# Reading a Nanobody Interface on an SRCR Domain, One Mutation at a Time

Today's target is an SRCR domain-containing protein from Gnathostomata, the jawed vertebrates. The sequence shown may be just one domain of it.

The target: MEEGIIRLMNGSGPHEGRVEVFHDRHWGTVCDDGWDKKDGDVVCRMLGFRGIEEIYRMAAFGQGKGRIWMDDVACKGTEDSLLQCSFSSWGKTNCGHAEDAGVKCLRQ

The binder is a nanobody, a single antibody domain of 116 residues, and this is where it starts: EVQLVESGGGLVQAGGSLGLSCSASGLSSDIIFYGWYRQAPGKQREFVARITIGGHQIYADTVKGRFTISRDNAKNTVYLQMNSLKPEDTAVYYCSSLYRGGEGYWGQGTLVTVSS

Folding the sequences together gives this model.
Amino acid sequence: MEEGIIRLMNGSGPHEGRVEVFHDRHWGTVCDDGWDKKDGDVVCRMLGFRGIEEIYRMAAFGQGKGRIWMDDVACKGTEDSLLQCSFSSWGKTNCGHAEDAGVKCLRQ
Amino acid sequence: EVQLVESGGGLVQAGGSLGLSCSASGLSSDIIFYGWYRQAPGKQREFVARITIGGHQIYADTVKGRFTISRDNAKNTVYLQMNSLKPEDTAVYYCSSLYRGGEGYWGQGTLVTVSS
Repeated sequence: MEEGIIRLMNGSGPHEGRVEVFHDRHWGTVCDDGWDKKDGDVVCRMLGFRGIEEIYRMAAFGQGKGRIWMDDVACKGTEDSLLQCSFSSWGKTNCGHAEDAGVKCLRQ
Repeated sequence: EVQLVESGGGLVQAGGSLGLSCSASGLSSDIIFYGWYRQAPGKQREFVARITIGGHQIYADTVKGRFTISRDNAKNTVYLQMNSLKPEDTAVYYCSSLYRGGEGYWGQGTLVTVSS
């Protein structure tokens, strides 16, 4: 599993779910603080979808486990990867998994 | 602006019951769900229950069979009936709402203390 890969978990299909990032050999989640459509658009385009349909907060797709890798993500919306957006240091957060971010992507 | 106001918290003996309510005002876009979360001292806030606009109820494993979430659409009020309470249920309970467009709101919380 390669560093920086994204997956969507616990959705009804591959186009939606809780956002998880592979970092330091572990899957982890993203806190919903500051989570907005520009952030979601970057995630969805990374996964090959046309873009964002809806962002989700408050662990709408269920609470993840392990680390919360990213917090205060602030994408411009044009980035090729979520990892190129501004965010707090890896694993630096005061969030809990009740605040895990999610997306629903526009299908092709 | 959306506001959520919880009520019904208090002190209760283990094995007892307590009902919480949450009034929502200042409606925004279409609601996705209302929910209840809780935070015990020194712990992370955790999911307790949620109810979607369609009436689907989802519970954390630790409360299944003991807690019931419900809502009254006419009053914009959501309820959490807590039965068979245990000392580990002691926490500040937060009402929450999530709307289309990603707008999420938290109440100020109501303290529930379960004594042994």

No protein in this talk has been made or assayed: the structures and the outcomes alike are computed, and every binding effect is a prediction.

Numbering simply runs along each chain as shown, not by an antibody scheme.

## The site

Start with the target's Met58, because much of the binder gathers around it. Binder residues Phe33, Ser96 and Trp106 all rest against it, and the side chains of Tyr37 and Arg50 hydrogen-bond to its backbone. Arg50 also reaches the backbone of target Ala59.

Around that center, binder Ile32 covers target Tyr56, and Phe33 also meets Ala60. Phe47 sits on target Gln63 and hydrogen-bonds to it through its own backbone. Tyr37 touches target Ala98, and Gln44 touches Gly96. In CDR3, the third binding loop, the backbones of Gly101 and Gly102 hydrogen-bond to target Glu54 and Arg57.

Each round mutates the current lead, and a mutation is carried forward only if the variant is predicted to do better. Try to call each one before I give the outcome.

## Round 1: lysine for Ile32, glutamine for Gly102, glutamate for Gly104

We put lysine in place of Ile32 in CDR1, glutamine in place of Gly102 and glutamate in place of Gly104, both in CDR3. Ile32 covers target Tyr56, Gly102 offers its backbone to target Arg57, and Gly104 only grazes Met58.

The triple variant binds the target much worse, probably, and the starting design stays the current lead. The model can't place this variant reliably, so there are no new contacts to trust. One plausible factor is lysine's charge, which replaces a greasy side chain against an aromatic ring, but three mutations arrive together and none can be singled out.

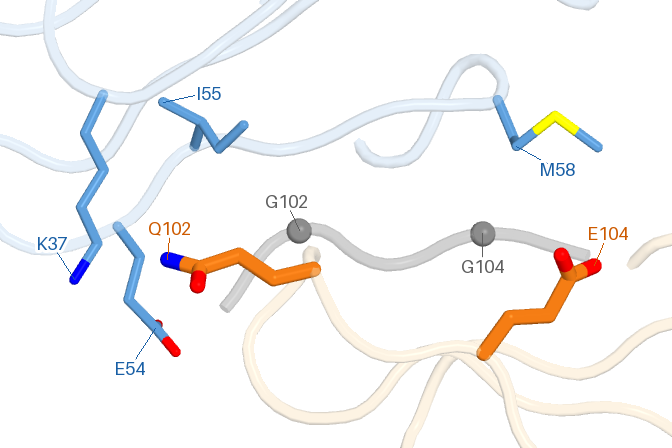
Close-up of glutamine in place of Gly102 and glutamate in place of Gly104, with old side chains gray, new ones orange and target residues, including Lys37, Glu54, Ile55 and Met58, blue. These views use one predicted model apiece and draw its polar contacts as dashes; some don't hold up in repeat predictions, and the text doesn't count them.

## Round 2: phenylalanine for Thr52, threonine for Gln57, glutamate for Gly104

Now phenylalanine goes in place of Thr52 and threonine in place of Gln57, both in CDR2, with glutamate again in place of Gly104. Neither Thr52 nor Gln57 holds a lasting contact with the target, and Gly104 has only its marginal touch on Met58.

The annotation for this trio reads: probably a much worse binder. The lead is unchanged. Again the predicted placement is too uncertain to read contacts from, and the old contacts don't explain so large a loss.

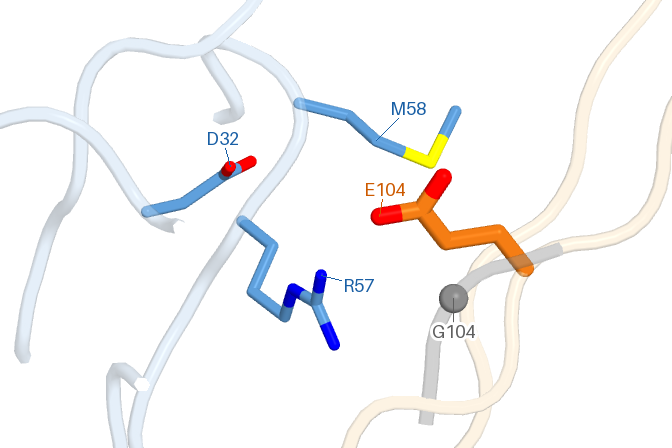
Close-up of glutamate in place of Gly104, with target residues Asp32, Arg57 and Met58.

## Round 3: lysine for Arg50, aspartate for Ser96, serine for Gly104

Here lysine stands in place of Arg50 in CDR2, aspartate in place of Ser96 and serine in place of Gly104. Arg50 hydrogen-bonds to the backbones of target Met58 and Ala59, Ser96 lies against Met58, and Gly104 is at the margin.

Classification of this mutant: strongly affinity-reducing, as predicted. The lead holds, and no dependable pose emerges. Lysine keeps the positive charge but has fewer hydrogen-bonding groups than arginine, and aspartate brings a charge up to a greasy methionine. Either might contribute; the round can't separate them.

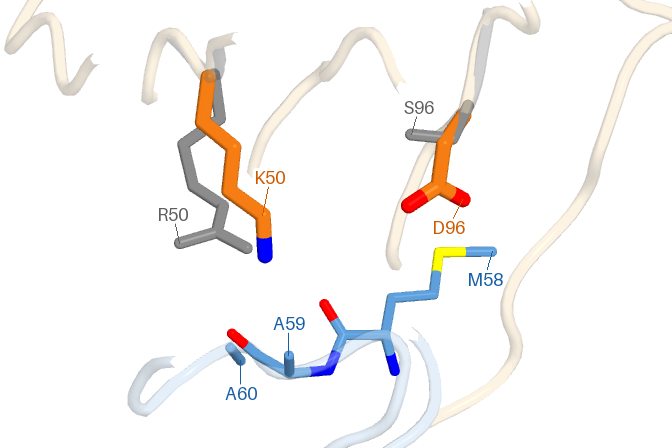
Close-up of lysine in place of Arg50 and aspartate in place of Ser96, laid onto the earlier design's pose, with target residues Met58, Ala59 and Ala60.

## Round 4: phenylalanine for Thr52

This time phenylalanine in place of Thr52 comes alone. The threonine, in CDR2, has no stable contact with the target.

In terms of binding, this mutation is predicted to be a step backward from the current lead, which therefore stays. The phenylalanine finds no stable target contact either. So the contacts don't explain the loss; we can only say that a large aromatic ring gains nothing visible here.

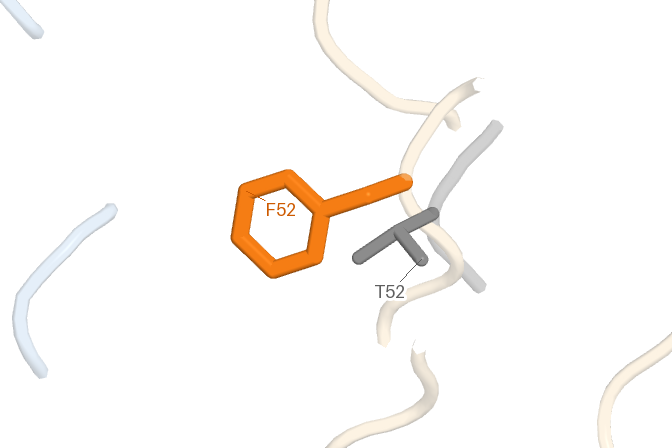
Close-up of phenylalanine in place of Thr52, where no target residue is close enough to be drawn.

## Round 5: leucine for Arg50, asparagine for Ser97, valine for Tyr105

Next come leucine in place of Arg50, asparagine in place of Ser97 and valine in place of Tyr105. Arg50 has its hydrogen bonds to the backbones of target Met58 and Ala59, while Ser97 and Tyr105, both in CDR3, just brush Met58.

The entry for this trio lists its predicted effect as strongly unfavorable for binding. We keep the lead. The pose is unreliable, but leucine can't make arginine's side-chain hydrogen bonds, which is a likely part of the problem. The other two mutations remain possible contributors.

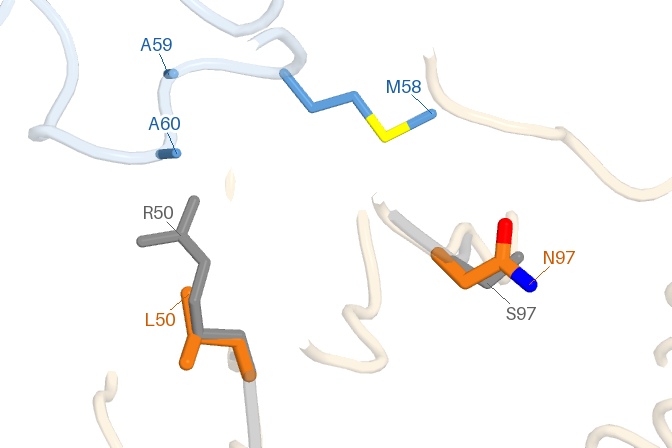
Close-up of leucine in place of Arg50 and asparagine in place of Ser97, laid onto the earlier design's pose, with target residues Met58, Ala59 and Ala60.

## Round 6: asparagine for His56, glutamine for Gly102, glutamate for Gly104

Glutamine in place of Gly102 and glutamate in place of Gly104 return, now with asparagine in place of His56 in CDR2. His56 has no lasting target contact; the two glycines are as before.

Assuming the binder acquires all three, its complex with the target is expected to be more stable, and this variant becomes the current lead. Gln102 keeps the backbone hydrogen bond to target Arg57, adds one from its side chain to Glu54, and covers Ile55 and Arg57. Glu104 forms a salt bridge with Arg57 and touches Met58, though target Asp32, of like charge, is close by.

Elsewhere, Phe47 gains contact with target Ala59 and Gly62, while Arg50 gives up its bonds to Met58 and Ala59. Opposite charges at Glu104 and Arg57 probably help, but the credit belongs to the trio. Asn56 itself touches nothing steadily.

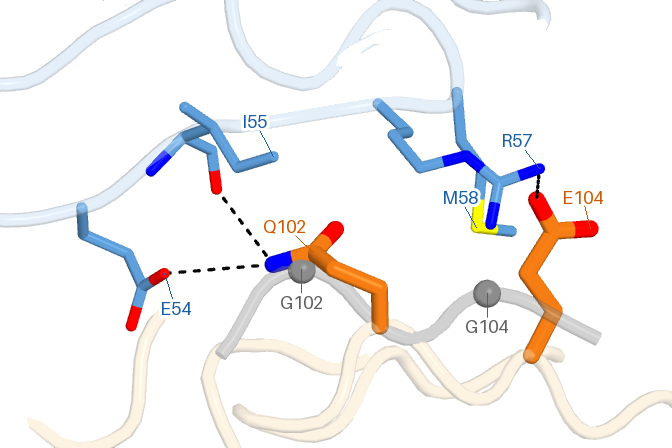
Close-up of glutamine in place of Gly102 and glutamate in place of Gly104, with target residues Glu54, Ile55, Arg57 and Met58.

## Round 7: threonine for Tyr99, asparagine for Gln102, alanine for Glu104

On the new lead, we try threonine in place of Tyr99, asparagine in place of Gln102 and alanine in place of Glu104, all in CDR3. Tyr99 makes no lasting target contact. Gln102 bonds to target Glu54 and Arg57, and Glu104 has its salt bridge to Arg57.

This triple variant binds the target much worse, probably, so the lead stands. Its placement isn't trustworthy. Alanine can't pair with target Arg57, which may account for some of the loss, but the mutations are not separated here.

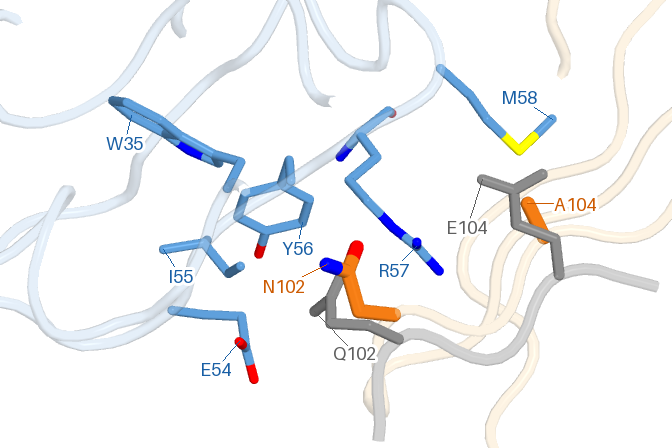
Close-up of asparagine in place of Gln102 and alanine in place of Glu104, with target residues including Glu54, Ile55, Arg57 and Met58.

## Round 8: valine for Ile32, methionine for Ile58, valine for Leu98

Three greasy residues change to other greasy ones: valine in place of Ile32, methionine in place of Ile58 in CDR2, and valine in place of Leu98 in CDR3. In the current lead, Ile32 touches target Glu54 and Tyr56, Ile58 meets Phe61, and Leu98 meets Met58.

Annotation for the set: probably a much worse binder. Nothing is carried forward, and no firm pose survives. Greasiness alone evidently isn't enough, so side-chain size and shape may matter, though we can't tell at which position.

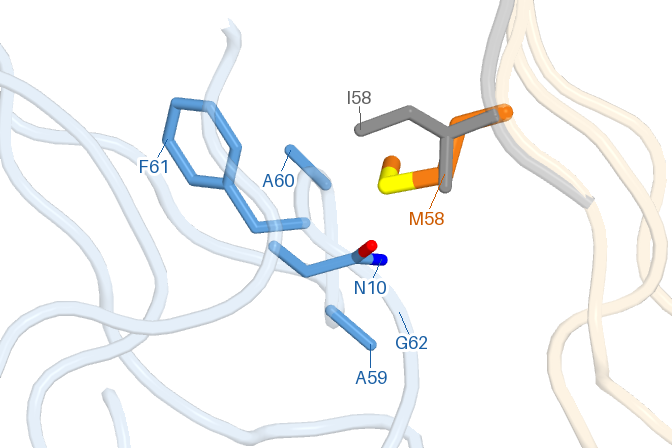
Close-up of methionine in place of Ile58, laid onto the earlier design's pose, with target residues Asn10, Ala59, Ala60, Phe61 and Gly62.

## Round 9: isoleucine for Phe33, phenylalanine for Arg50, isoleucine for Ser96

Now isoleucine goes in place of Phe33 in CDR1, phenylalanine in place of Arg50 and isoleucine in place of Ser96. Phe33 spans target Tyr56, Met58 and Ala60. Arg50 now hydrogen-bonds to the backbone of Ala60, and Ser96 skims Met58.

The mutant's predicted classification is strongly affinity-reducing, and the lead remains. The model offers no reliable placement. Phenylalanine has no side-chain group to replace arginine's hydrogen bond, a reasonable partial explanation, but losing the Phe33 ring could matter too.

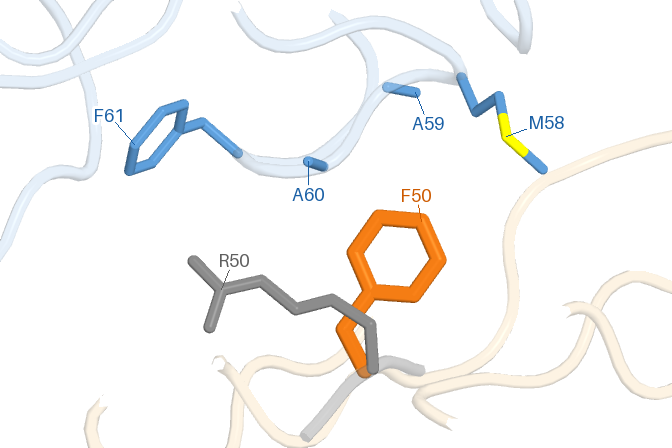
Close-up of phenylalanine in place of Arg50, laid onto the earlier design's pose, with target residues Met58, Ala59, Ala60 and Phe61.

## Round 10: glycine for Ile58

A single mutation: glycine in place of Ile58. The isoleucine, in CDR2, rests against target Phe61.

In terms of binding, this is predicted to be a large step backward from the current lead, which we keep. The pose is no longer dependable. Glycine has no side chain to offer the phenylalanine, so a lost greasy contact is the likely reason.

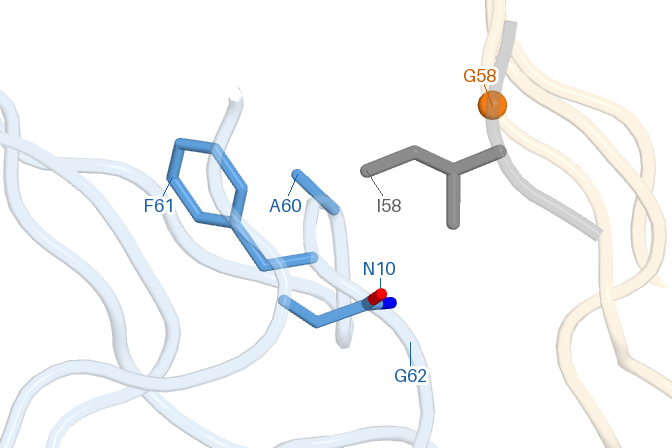
Close-up of glycine in place of Ile58, with target residues Asn10, Ala60, Phe61 and Gly62.

## Round 11: serine for Asp30, asparagine for Gln102, glycine for Glu104

Here serine stands in place of Asp30 in CDR1, asparagine in place of Gln102 and glycine in place of Glu104. Asp30 has no stable target contact; Gln102 and Glu104 engage the stretch from target Glu54 to Met58.

The entry's predicted effect is strongly unfavorable for binding, and the lead carries on. No new contacts can be read with confidence. Glycine removes the negative charge facing target Arg57, a probable contributor, while the shares of the other two stay open.

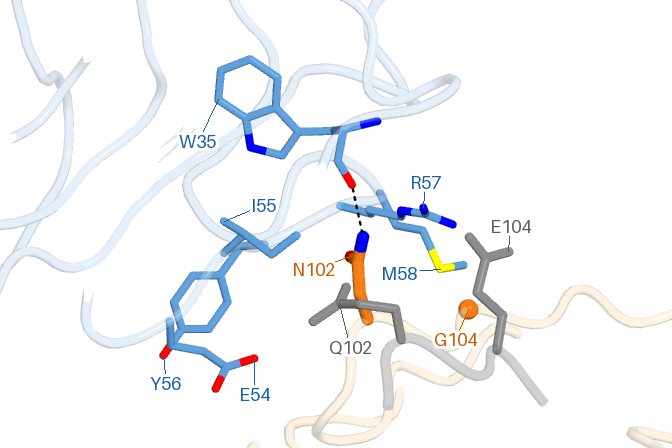
Close-up of asparagine in place of Gln102 and glycine in place of Glu104, with target residues including Glu54, Ile55, Arg57 and Met58.

## Round 12: arginine for Ile32, glutamine for Ile58, phenylalanine for Leu98

We move to arginine in place of Ile32, glutamine in place of Ile58 and phenylalanine in place of Leu98. The old residues touch, in order, target Glu54 and Tyr56, then Phe61, then Met58.

Assuming the binder acquires this set, the complex is expected to be far less stable, and the lead doesn't change. The predicted pose is unreliable. Two greasy contacts become charged or polar, which plausibly hurts, but the contributions can't be divided.

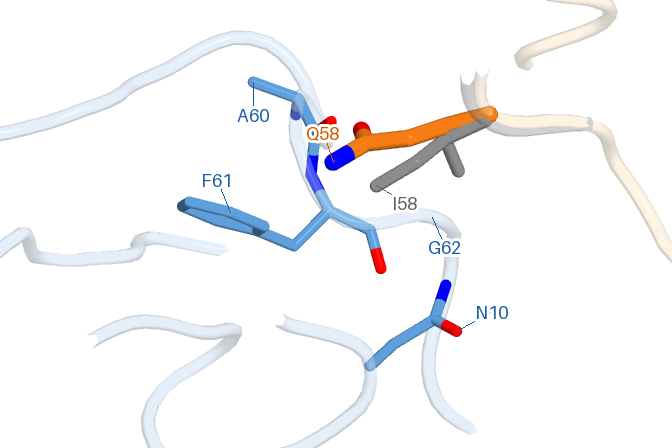
Close-up of glutamine in place of Ile58, laid onto the earlier design's pose, with target residues Asn10, Ala60, Phe61 and Gly62.

## Round 13: lysine for Ile32

Now lysine in place of Ile32 on its own. The isoleucine touches target Glu54 and Tyr56. You might hope that a positive charge would enjoy that glutamate.

The lysine variant binds the target much worse, probably, so isoleucine stays in the lead. No confident contact with Glu54 appears, because the placement itself is in doubt. The likely cost is swapping a greasy side chain for a charged one beside an aromatic ring.

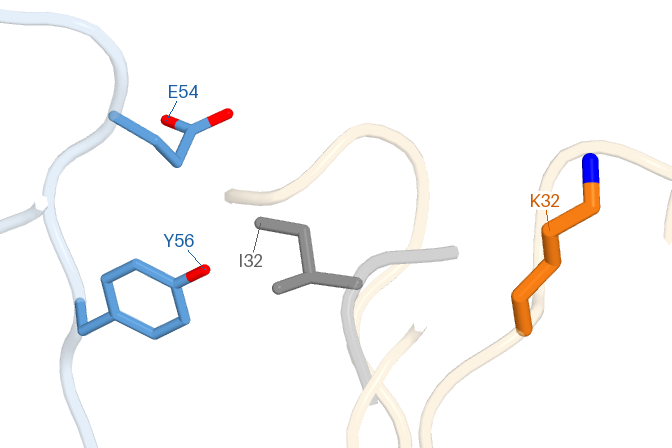
Close-up of lysine in place of Ile32, laid onto the earlier design's pose, with target residues Glu54 and Tyr56.

## Round 14: valine for Ile32, tyrosine for Leu98, tyrosine for Glu104

This round combines valine in place of Ile32 with tyrosine in place of both Leu98 and Glu104. Ile32 covers target Glu54 and Tyr56, Leu98 meets Met58, and Glu104 pairs with Arg57.

Annotation for the trio: probably a much worse binder. The lead survives, and the contacts of the variant can't be trusted. Tyrosine lacks glutamate's negative charge for target Arg57, one likely factor among three changes.

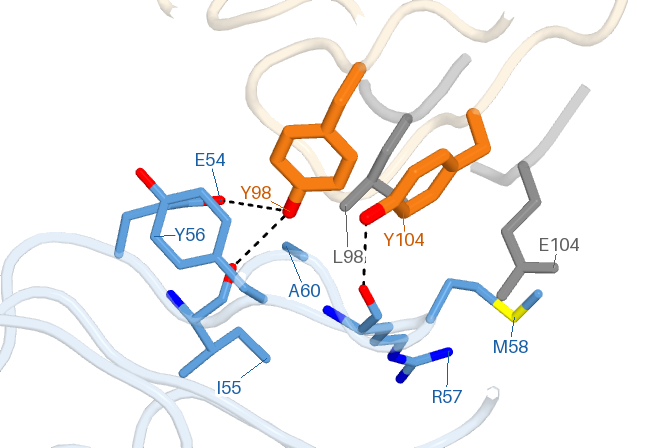
Close-up of tyrosine in place of Leu98 and of Glu104, with target residues including Glu54, Arg57 and Met58.

## Round 15: valine for Ile32

Valine in place of Ile32 now stands alone. It is the gentlest change we could imagine here: one carbon fewer, still greasy, and the old residue touches target Glu54 and Tyr56.

The mutant's predicted classification is strongly affinity-reducing, and the lead is kept. This time the pose is readable: Val32 still meets Tyr56 but loses Glu54. The smaller side chain probably covers less of the target, though that seems a modest reason for so large a drop.

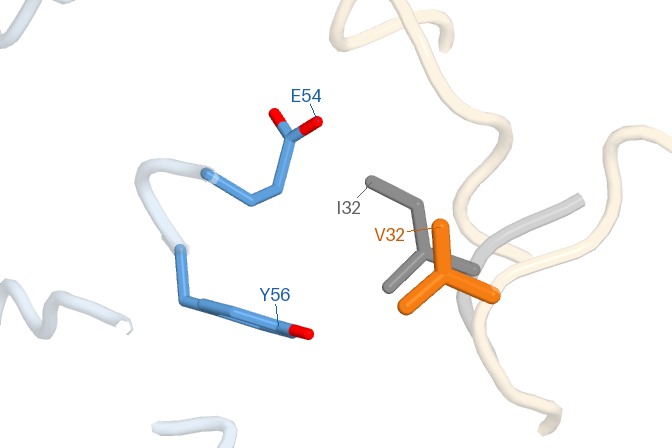
Close-up of valine in place of Ile32, with target residues Glu54 and Tyr56.

## Round 16: threonine for Tyr99

Threonine in place of Tyr99 comes back, this time by itself. The tyrosine sits in CDR3 without a lasting target contact.

In terms of binding, this mutation is predicted to be an improvement over the current lead, so it is carried forward. Thr99 makes no stable target contact either. The contacts don't explain the gain, and I'd rather leave it there than invent a mechanism.

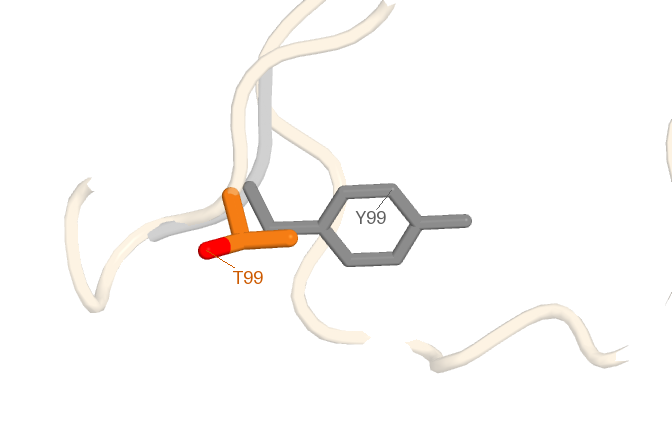
Close-up of threonine in place of Tyr99, where no target residue is close enough to be drawn.

## Round 17: phenylalanine for Thr52

With Thr99 in the lead, we revisit phenylalanine in place of Thr52. The threonine still has no lasting contact with the target.

The entry's predicted effect is strongly unfavorable for binding, and Thr52 stays. The variant has no dependable pose. The added bulk may be unwelcome, but the contacts offer no direct evidence for that.

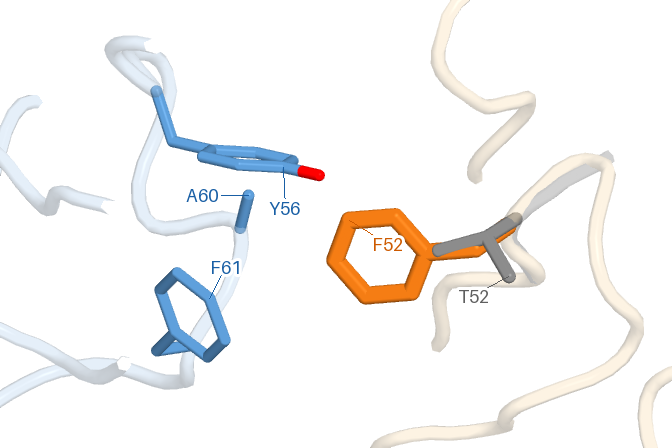
Close-up of phenylalanine in place of Thr52, laid onto the earlier design's pose, with target residues Tyr56, Ala60 and Phe61.

## Round 18: lysine for Ile32, phenylalanine for Thr52, aspartate for Glu103

Next, lysine in place of Ile32 and phenylalanine in place of Thr52 join aspartate in place of Glu103 in CDR3. Ile32 touches target Glu54 and Tyr56; Thr52 and Glu103 have no stable target contacts.

Assuming the binder acquires all three, the complex is expected to be far less stable, and the lead stays put. The pose is uncertain. Lysine and phenylalanine each fared badly alone, so they may well suffice to explain this, leaving aspartate at 103 unjudged.

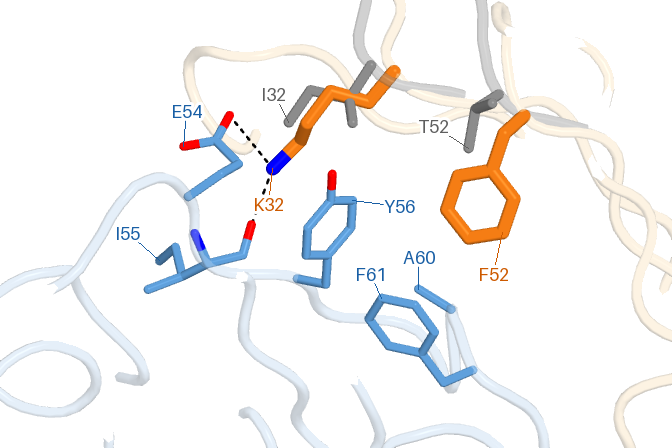
Close-up of lysine in place of Ile32 and phenylalanine in place of Thr52, with target residues including Glu54, Tyr56, Ala60 and Phe61.

## Round 19: glycine for Glu104

Finally, glycine in place of Glu104, alone. The glutamate holds its salt bridge to target Arg57 and touches Met58, with target Asp32 nearby.

The glycine variant binds the target much worse, probably, and Glu104 remains. No reliable pose is left to inspect. Losing the charge that answers Arg57 is the likeliest reason, and it evidently outweighs any relief from the neighboring Asp32.

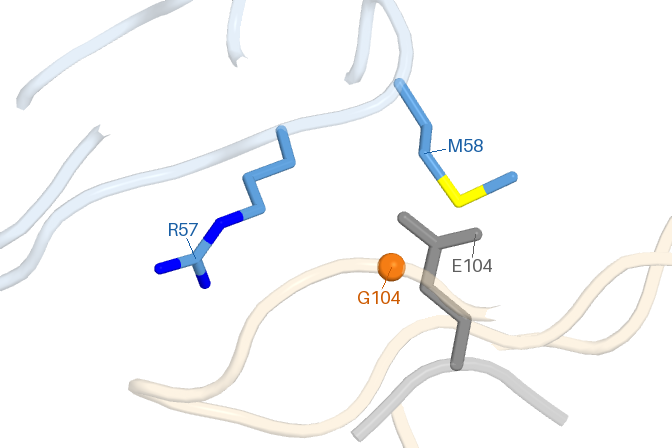
Close-up of glycine in place of Glu104, with target residues Arg57 and Met58.

## Where the lead ends up

The overall best is the variant from round 16. It differs from the start by asparagine at 56, threonine at 99, glutamine at 102 and glutamate at 104, and is predicted to bind far better than the starting design. Confidence in its modelled interface is only moderate.

The final design: EVQLVESGGGLVQAGGSLGLSCSASGLSSDIIFYGWYRQAPGKQREFVARITIGGNQIYADTVKGRFTISRDNAKNTVYLQMNSLKPEDTAVYYCSSLTRGQEEYWGQGTLVTVSS

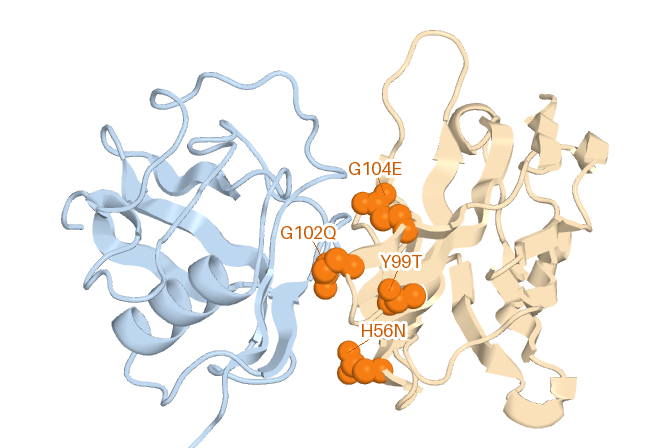
The whole final complex, with the target in pale blue, the binder in pale orange and the side chains that differ from the start as orange spheres.

## What this target wants from a binder

The predictions favor a greasy patch flanked by well-placed charge. At binder position 32, keep isoleucine against target Tyr56 and Glu54: valine and lysine each lose heavily alone, and arginine does no better in company. At 58, keep a greasy side chain of isoleucine's shape for target Phe61. Glycine fails alone; methionine and glutamine fail only in groups, so the case against them is weaker.

At 104, supply a negative charge for target Arg57. Removing it alone is costly in the lead, yet adding it didn't rescue the first two rounds, so it needs the right surroundings. Glutamine at 102 looks like a good partner, with the caveat that it was never tested alone. Arginine at 50 appears worth keeping for its hydrogen bonds to the target's backbone, although lysine, leucine and phenylalanine there were all tried alongside other changes.

Phe33, Phe47, Tyr37, Leu98 and Trp106 supply much of the remaining greasy and aromatic contact, but no round isolates any of them. The same goes for two salt bridges in the final model, binder Arg100 with target Glu54 and binder Asp61 with target Lys65.

Avoid phenylalanine at 52, which loses in every round that includes it, and avoid a positive charge at 32, even with target Glu54 so near. And remember position 99: threonine is favored there without touching the target, a reminder that a contact list doesn't capture everything the prediction responds to.